# Mutations in a nanobody designed against a PqqD family protein

Target, a bacterial PqqD family protein: MPEIDNKFRPISNDNILFKPLSDGAILFEPDSEVVHTLNPSAAYIWIHCDGNHTISDIITLIKKNFSEFELQPKDAVNSIIKEFQALGLVSSE

Starting nanobody, numbered sequentially along the chain: QVQLVQSGGGLVQAGGSLRLSCAASVRDFEFFNLGWYRQAPGKQRELVADITPSGRTNYADSGKGRFTISRDNAKNTVYLQMNRLKPEDTAVYYCHAGSLVFAELDAWGQGTQVTVSS

The two are predicted to dock like this:
Amino acid sequence: MPEIDNKFRPISNDNILFKPLSDGAILFEPDSEVVHTLNPSAAYIWIHCDGNHTISDIITLIKKNFSEFELQPKDAVNSIIKEFQALGLVSSE
Amino acid sequence: QVQLVQSGGGLVQAGGSLRLSCAASVRDFEFFNLGWYRQAPGKQRELVADITPSGRTNYADSGKGRFTISRDNAKNTVYLQMNRLKPEDTAVYYCHAGSLVFAELDAWGQGTQVTVSS
């Protein structure tokens, strides 16, 4: 299993549809018709999986914007991105 | 759609040990935050211990040094080992599973009574 590298720039699968909500977001996979409901921090990470942000960049953004991760921002971001990768929603560019 | 089934409670003498188990019916168990909470009569539910997907643990002061949380991802199960039990540990114990990613994936077990006699 590949390690998450801080130089890694995650990129979301561009056929996944994203709809922001007042508290989180919806992802829709049209080919499989799967719907995912993201909490706010996961939705925020998703929009930065654009191929232009490293994991380190995303950790910095999370620390500034989500106080609930103040103690463990690296662990939380890594866990969320690993789950996105396992589901095929995010890849390396 | 997360279902948690608990086992392992019961009556034990002070100084004894119990191991609580909680089995999850869920895909991708390895990505869940897992925890144990307890509620004594007339008190609010309180955290006892939790464990992250990476295996990082956190313990409430009341059980620190006596209680150990662990997870077995192959069995979709979280455990609480409780040693040197005291009468004040008497409570209903609940397991909890929650996702960092998916807002609706959050569930509680049915509760198991732990009674510690003097």
């Amino acid at each position: 299993m590949p390690e998450i590298d801080n130089k890694f720039r995650p990129i979301s699968n561009d056929n996944i549809l994203f709809k922001p909500l007042s508290d989180g977001a919806i992802l829709f996979e049209p080919d499989s018709e799967v719907v995912h409901t993201l909490n706010p921090s996961a939705a925020y990470i998703w929009i930065h999986c654009d191929g232009n942000h490293t994991i380190s960049d995303i950790i910095t953004l999370i620390k500034k914007n989500f106080s609930e991760f103040e103690l463990q921002p690296k662990d939380a971001v890594n866990s969320i991105i690993k789950e996105f990768q396992a589901l095929g929603l995010v890849s390396s560019e | 759609q997360v279902q948690l089934v608990q086992s392992g409670g019961g009556l034990v003498q002070a100084g004894g040990s119990l191991r609580l188990s909680c089995a999850a019916s869920v895909r991708d168990f390895e990505f869940f935050n897992l925890g144990w909470y307890r509620q004594a009569p007339g008190k609010q539910r309180e955290l006892v211990a939790d464990i992250t997907p990476s295996g990082r643990t956190n313990y409430a002061d009341s059980g620190k040094g006596r209680f150990t949380i662990s997870r077995d991802n192959a069995k979709n199960t979280v455990y609480l080992q409780m040693n040197r039990l005291k009468p004040e540990d008497t409570a209903v114990y609940y397991c909890h599973a929650g996702s960092l990613v998916f807002a609706e994936l959050d569930a509680w077990g049915q509760g198991t009574q732990v009674t510690v006699s003097s």

All structures and outcomes described here are computational predictions that have not been tested experimentally.

## Round 1: Arg56Asp and Glu104Ser

Arg56Asp in CDR2 and Glu104Ser in CDR3 greatly reduce predicted binding relative to the starting design, which remains the parent. Arg56 originally packs against target Gln72, while Glu104 only grazes target Thr37. The variant cannot be placed reliably. Aspartate may be unwelcome near the target's acidic Asp75, but the two mutations are not separated.

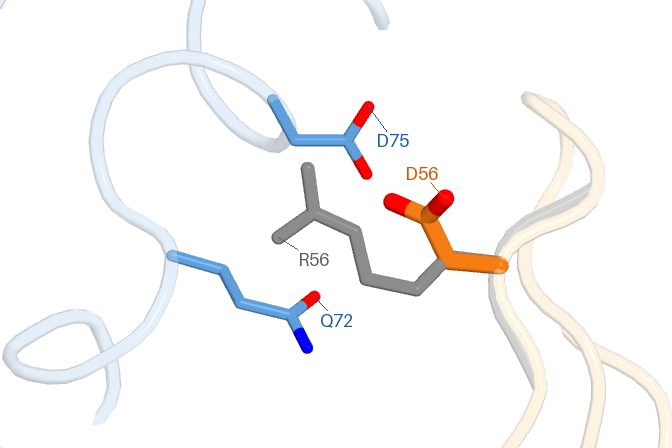
Arg56Asp overlaid on the parent's pose near Gln72 and Asp75, with the old side chain gray, the new one orange and target residues blue. These views use one predicted model apiece and draw its polar contacts as dashes; some don't hold up in repeat predictions, and the text doesn't count them.

## Round 2: Thr52Ile and Glu104Tyr

Predicted binding falls sharply with Thr52Ile in CDR2 and Glu104Tyr, and the parent is kept. Thr52 lies at the fringe of target Gln72 and Asp75, and Glu104 at that of target Thr37. No dependable complex emerges. Both replacements add bulk, although such light original contacts do little to explain the loss.

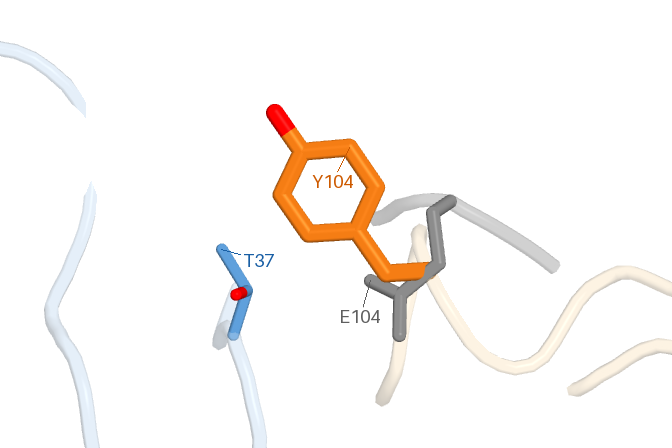
Glu104Tyr beside target Thr37.

## Round 3: Arg56Phe

Arg56Phe alone improves predicted binding and gives a new parent. Phenylalanine rests against target Gln72, just as arginine does. The contact partner is the same, so the gain may reflect a rigid ring packing more effectively than a long, flexible side chain. A positive charge is evidently not required here.

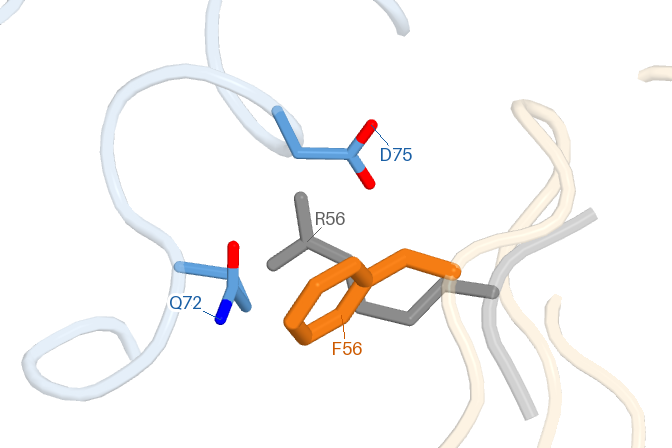
Arg56Phe with target Gln72 and Asp75.

## Round 4: Ser54Phe and Val101Ile

Combining Ser54Phe in CDR2 with Val101Ile in CDR3 reduces predicted binding severely, and neither is retained. In the parent, Ser54 touches target Met1 and hydrogen-bonds to Asp75. Val101 pairs its backbone with target Asn39 and sits among Ala42, Ile80, Glu83 and Phe84. The variant's position is uncertain, and either larger side chain could crowd its site.

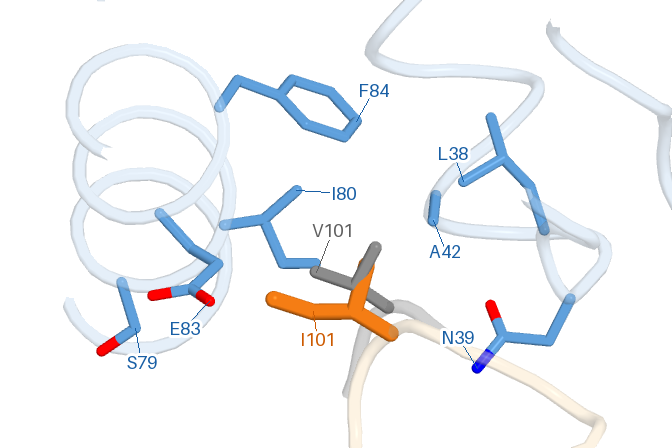
Val101Ile among target Leu38, Asn39, Ala42, Ile80, Glu83 and Phe84.

## Round 5: Phe31Tyr and Phe56Trp

Phe31Tyr in CDR1 and Phe56Trp leave predicted binding far below the parent's, so both are dropped. Phe31 lies on the target helix at Lys82, Glu83 and Ala86, and Phe56 against target Gln72. Although both positions stay aromatic, no convincing arrangement is found. The added hydroxyl or the larger ring may fit poorly.

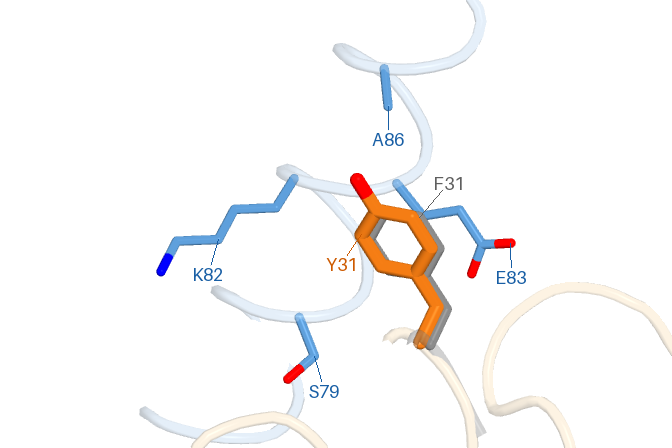
Phe31Tyr against target Ser79, Lys82, Glu83 and Ala86.

## Round 6: Phe31Met and Ser54Asn

With Phe31Met and Ser54Asn, predicted binding is again much reduced, and the parent stands. The variant has no reliable placement. Methionine lacks the flat face that Phe31 presents to the target helix, and asparagine needs more room than the serine bonded to target Asp75. Either difference could be responsible.

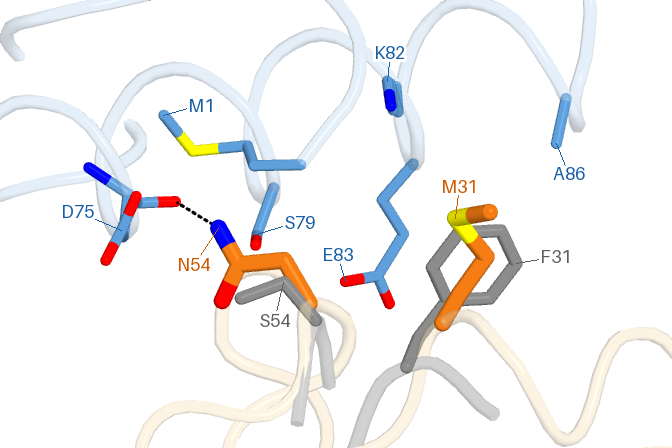
Phe31Met and Ser54Asn with target Met1, Asp75, Lys82, Glu83 and Ala86.

## Round 7: Leu100Ile and Phe102Tyr

The CDR3 mutations Leu100Ile and Phe102Tyr cause a large drop in predicted binding and are discarded. Leu100 contacts target Ala76 and Ile80, with a backbone hydrogen bond to Asn39. Phe102 nestles among target His36, Leu38, Glu83 and Leu87. The new complex is poorly defined. Branching nearer the backbone at position 100, or a hydroxyl in the largely nonpolar site at 102, might disturb the fit.

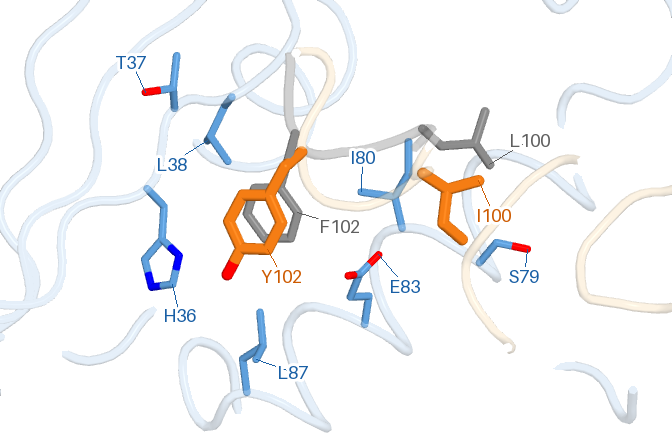
Leu100Ile and Phe102Tyr overlaid on the parent's pose near target His36, Leu38, Ile80, Glu83 and Leu87.

## Round 8: Ser54Gly and Val101Ala

Ser54Gly together with Val101Ala improves predicted binding, and this variant becomes the parent. Gly54 gives up the contact with target Met1 and bonds to Asp75 through its backbone. Ala101 keeps the backbone pairing with target Asn39 and the packing on Ile80, but loses Ala42, Glu83 and Phe84.

Meanwhile, binder Phe102 reaches target Phe84, and binder Glu104 forms a hydrogen bond to the backbone of target Thr37. Smaller side chains may let the loops settle more closely, though neither mutation can be credited alone.

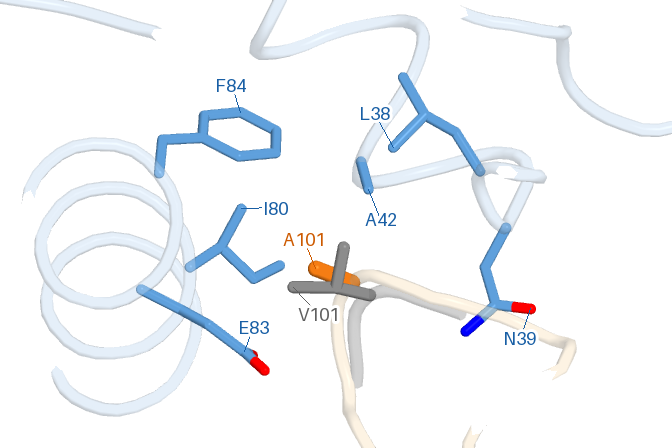
Val101Ala with target Leu38, Asn39, Ala42, Ile80, Glu83 and Phe84.

## Round 9: Asp28Asn and Ser99Asn

Predicted binding improves with Asp28Asn in CDR1 and Ser99Asn in CDR3, and both are carried forward. Position 28 stays peripheral, brushing target Glu83 and Leu87 instead of Ala86 and Leu87. Like serine, Asn99 hydrogen-bonds to target Glu83 and, through its backbone, to Asn39. These similar contacts leave the gain unexplained, although removing a negative charge near Glu83 could help.

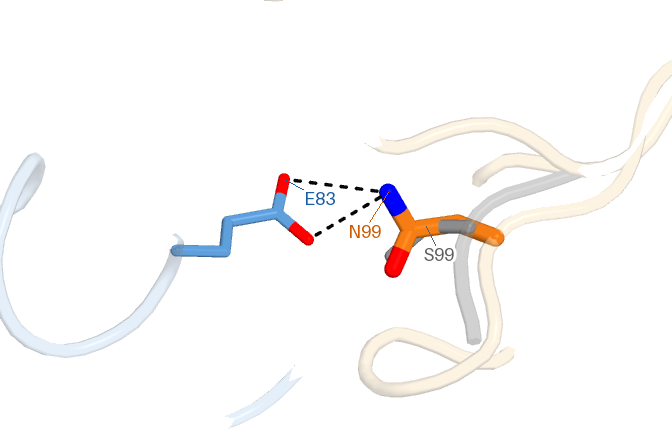
Ser99Asn beside target Glu83.

## Round 10: Gly54Lys and Ala101Arg

Introducing Gly54Lys and Ala101Arg greatly reduces predicted binding, so the parent is retained. Both original residues make backbone hydrogen bonds, Gly54 to target Asp75 and Ala101 to target Asn39. The variant yields no trustworthy structure. Long, charged side chains may not fit where the backbone approaches so closely, despite acidic target residues nearby.

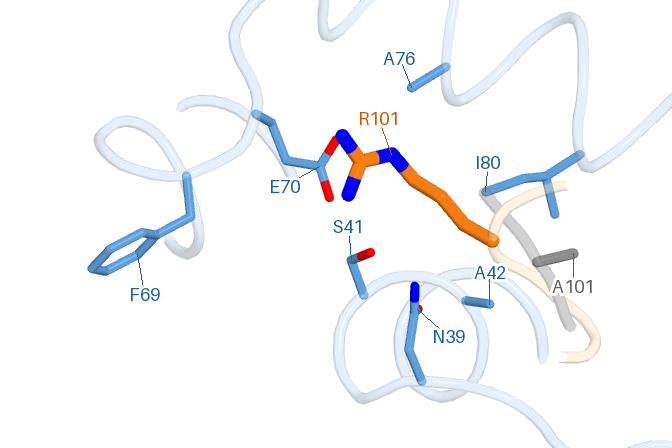
Ala101Arg near target Asn39, Ala42, Phe69, Glu70 and Ile80.

## Round 11: Asn28Leu and Gly98Arg

The pair Asn28Leu and Gly98Arg improves predicted binding and defines the next parent. Leu28 packs against target Leu87, which asparagine only skims. In CDR3, Arg98 forms a salt bridge with target Glu70, where glycine has no stable contact. Binder Ala101 also gains contact with target Phe84. Both nonpolar packing and charge pairing plausibly contribute, in unknown shares.

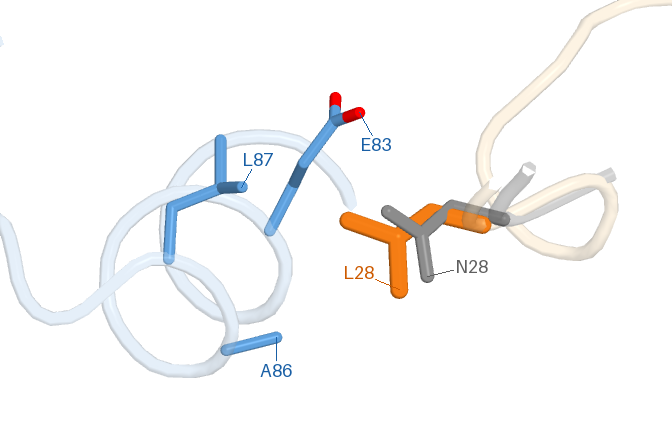
Asn28Leu with target Glu83, Ala86 and Leu87.

## Round 12: Asn58Tyr and Ala101His

A steep reduction in predicted binding follows Asn58Tyr in CDR2 and Ala101His, and neither is adopted. Asn58 makes only marginal contact with target Leu71, whereas Ala101 is held against target Asn39, Ile80 and Phe84. The variant's placement is unresolved. Crowding by histidine would fit the earlier results at position 101, but tyrosine could also contribute.

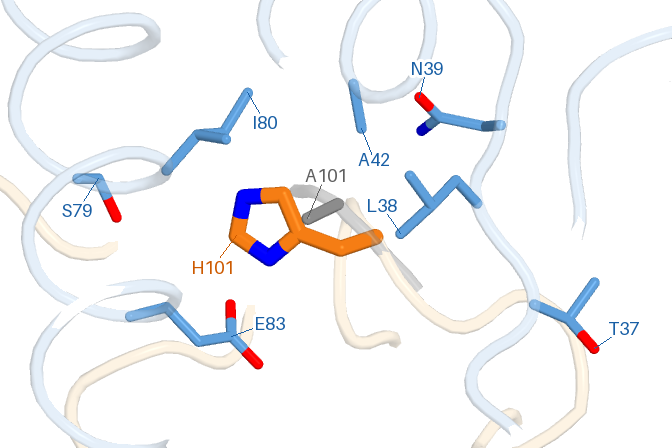
Ala101His among target Leu38, Asn39, Ala42, Ile80 and Glu83.

## Round 13: Asn99Val and Phe102Leu

Asn99Val with Phe102Leu lowers predicted binding drastically, leaving the parent in place. No credible binding mode is obtained. Valine's side chain cannot reproduce the hydrogen bond from Asn99 to target Glu83, and leucine offers less surface than Phe102 to the pocket lined by target His36, Leu38, Glu83, Phe84 and Leu87.

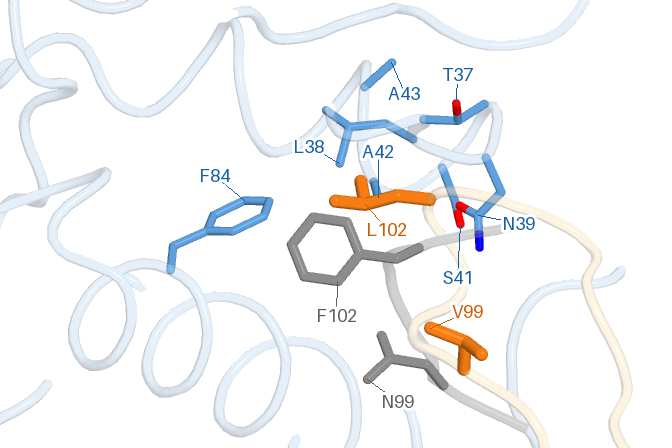
Phe102Leu and Asn99Val overlaid on the parent's pose near target Thr37, Leu38, Asn39 and Phe84.

## Round 14: Ala101Pro and Phe102Ile

Predicted binding is far weaker with Ala101Pro and Phe102Ile, and the parent is kept. The variant cannot be positioned with confidence. Proline has no backbone NH and restricts the loop's shape, which could disrupt the pairing of Ala101 with target Asn39. Isoleucine may also fill the pocket occupied by Phe102 poorly.

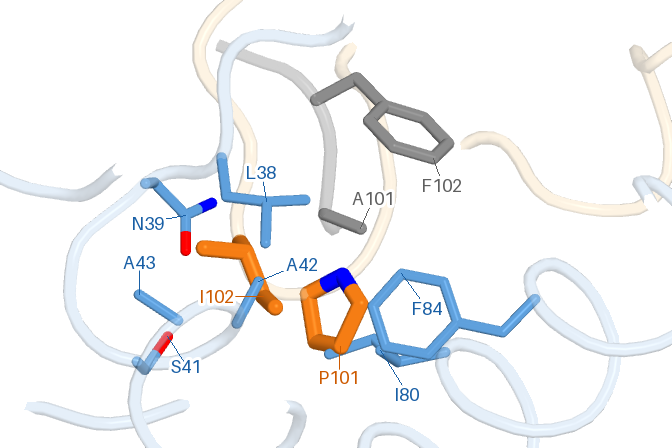
Phe102Ile and Ala101Pro overlaid on the parent's pose near target Leu38, Asn39, Ile80 and Phe84.

## Round 15: Phe31Val and Phe102Leu

Phe31Val and Phe102Leu reduce predicted binding and are not retained. Val31 keeps target Ser79 and Lys82 but loses Glu83 and Ala86. Leu102 keeps target Glu83 and Leu87 but loses His36, Leu38 and Phe84, suggesting that the smaller side chains cover their sites incompletely.

Elsewhere, binder Leu28 shifts from target Leu87 to Glu83, binder Pro53 replaces Phe56 against target Asp75, and the salt bridge from Arg98 to target Glu70 disappears. A new one between binder Glu30 and target Lys82 apparently does not compensate. The milder loss than in round 13, which shares Leu102, hints that Asn99Val contributes there.

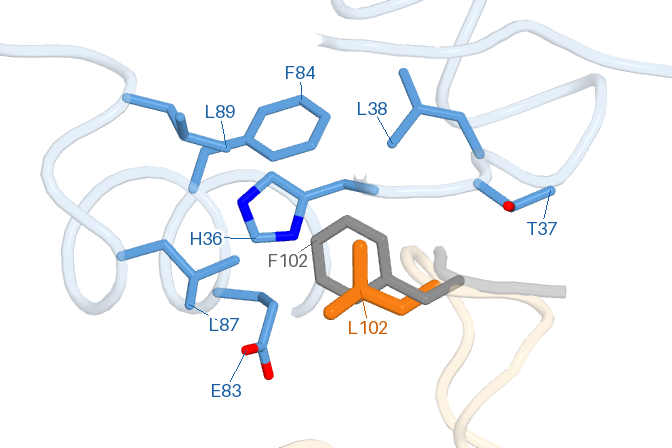
Phe102Leu among target His36, Leu38, Glu83, Phe84 and Leu87.

## Round 16: Thr52Asp and Phe102Met

With Thr52Asp and Phe102Met, predicted binding drops substantially, and the parent stays. Thr52 hydrogen-bonds to target Asp75 in the parent, whereas Asp52 puts a like charge beside it. Binder Gly54 and Phe56 also lose their contacts with Asp75, consistent with repulsion. Met102 retains target His36, Leu38 and Phe84 but not Glu83 or Leu87, and binder Ala101 loses Phe84.

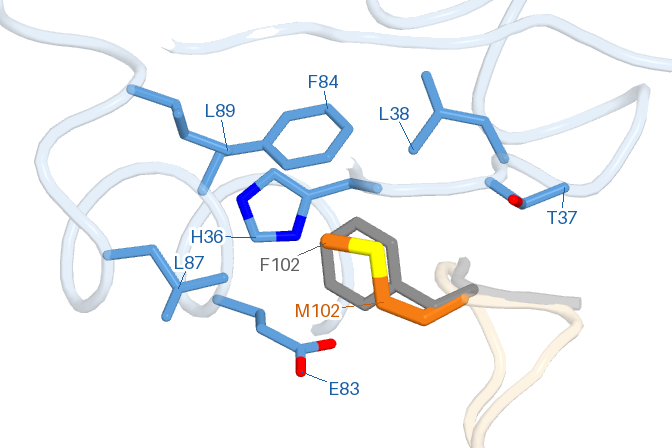
Phe102Met among target His36, Leu38, Glu83, Phe84 and Leu87.

## Round 17: Arg98Lys and Phe102Asp

Arg98Lys and Phe102Asp reduce predicted binding heavily, and both are set aside. The modelled complex is unreliable. Lysine could in principle preserve the salt bridge to target Glu70. Aspartate is the likelier cause, since it replaces an aromatic ring with a negative charge in a mostly hydrophobic pocket beside target Glu83.

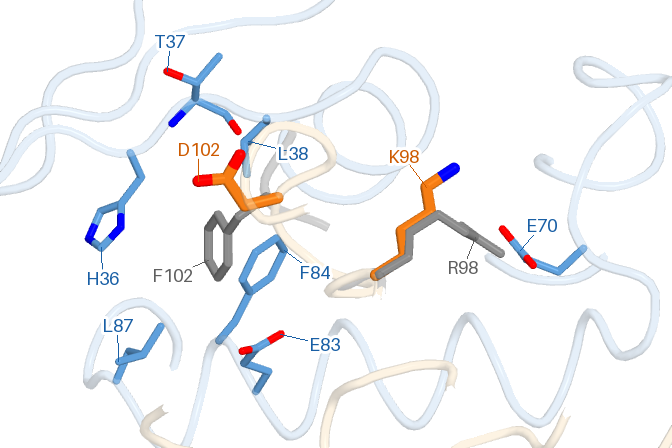
Phe102Asp and Arg98Lys overlaid on the parent's pose near target His36, Leu38, Glu70, Glu83 and Phe84.

## The resulting design

The best design is the round 11 variant, carrying Asp28Leu, Ser54Gly, Arg56Phe, Gly98Arg, Ser99Asn and Val101Ala. Its interface is modelled confidently, and its predicted binding is greatly improved over the start.

Final nanobody: QVQLVQSGGGLVQAGGSLRLSCAASVRLFEFFNLGWYRQAPGKQRELVADITPGGFTNYADSGKGRFTISRDNAKNTVYLQMNRLKPEDTAVYYCHARNLAFAELDAWGQGTQVTVSS

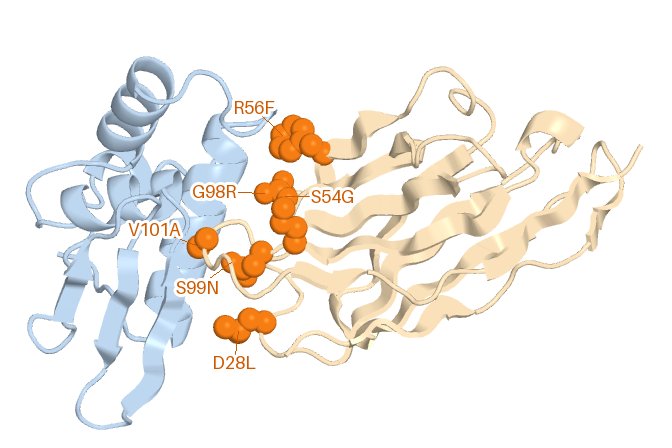
The final complex, with the target pale blue, the binder pale orange and side chains that differ from the start as orange spheres.

## What the predictions favor

CDR3 carries the core of the interface. The backbones of Leu100, Ala101 and Ala103 bond to target Asn39 and Thr37, with Glu104 also bonding to Thr37. The predictions favor leucine at 100 against target Ala76 and Ile80, a small residue at 101, and phenylalanine at 102 in the pocket around target Leu38, Phe84 and Leu87. Arginine at 98 complements target Glu70, and a hydrogen-bonding side chain at 99 suits target Glu83.

In CDR1, Leu28 and Phe31 supply hydrophobic cover for the target helix. In CDR2, Thr52 and the Gly54 backbone engage target Asp75, while phenylalanine at 56, the only mutation tested alone, is favored against target Gln72.

The predictions argue against acidic residues near target Asp75 or Glu83, bulk at binder positions 54 and 101, proline at 101, and replacing Phe31 or Phe102. Because these cautions all rest on paired mutations, each remains an inference.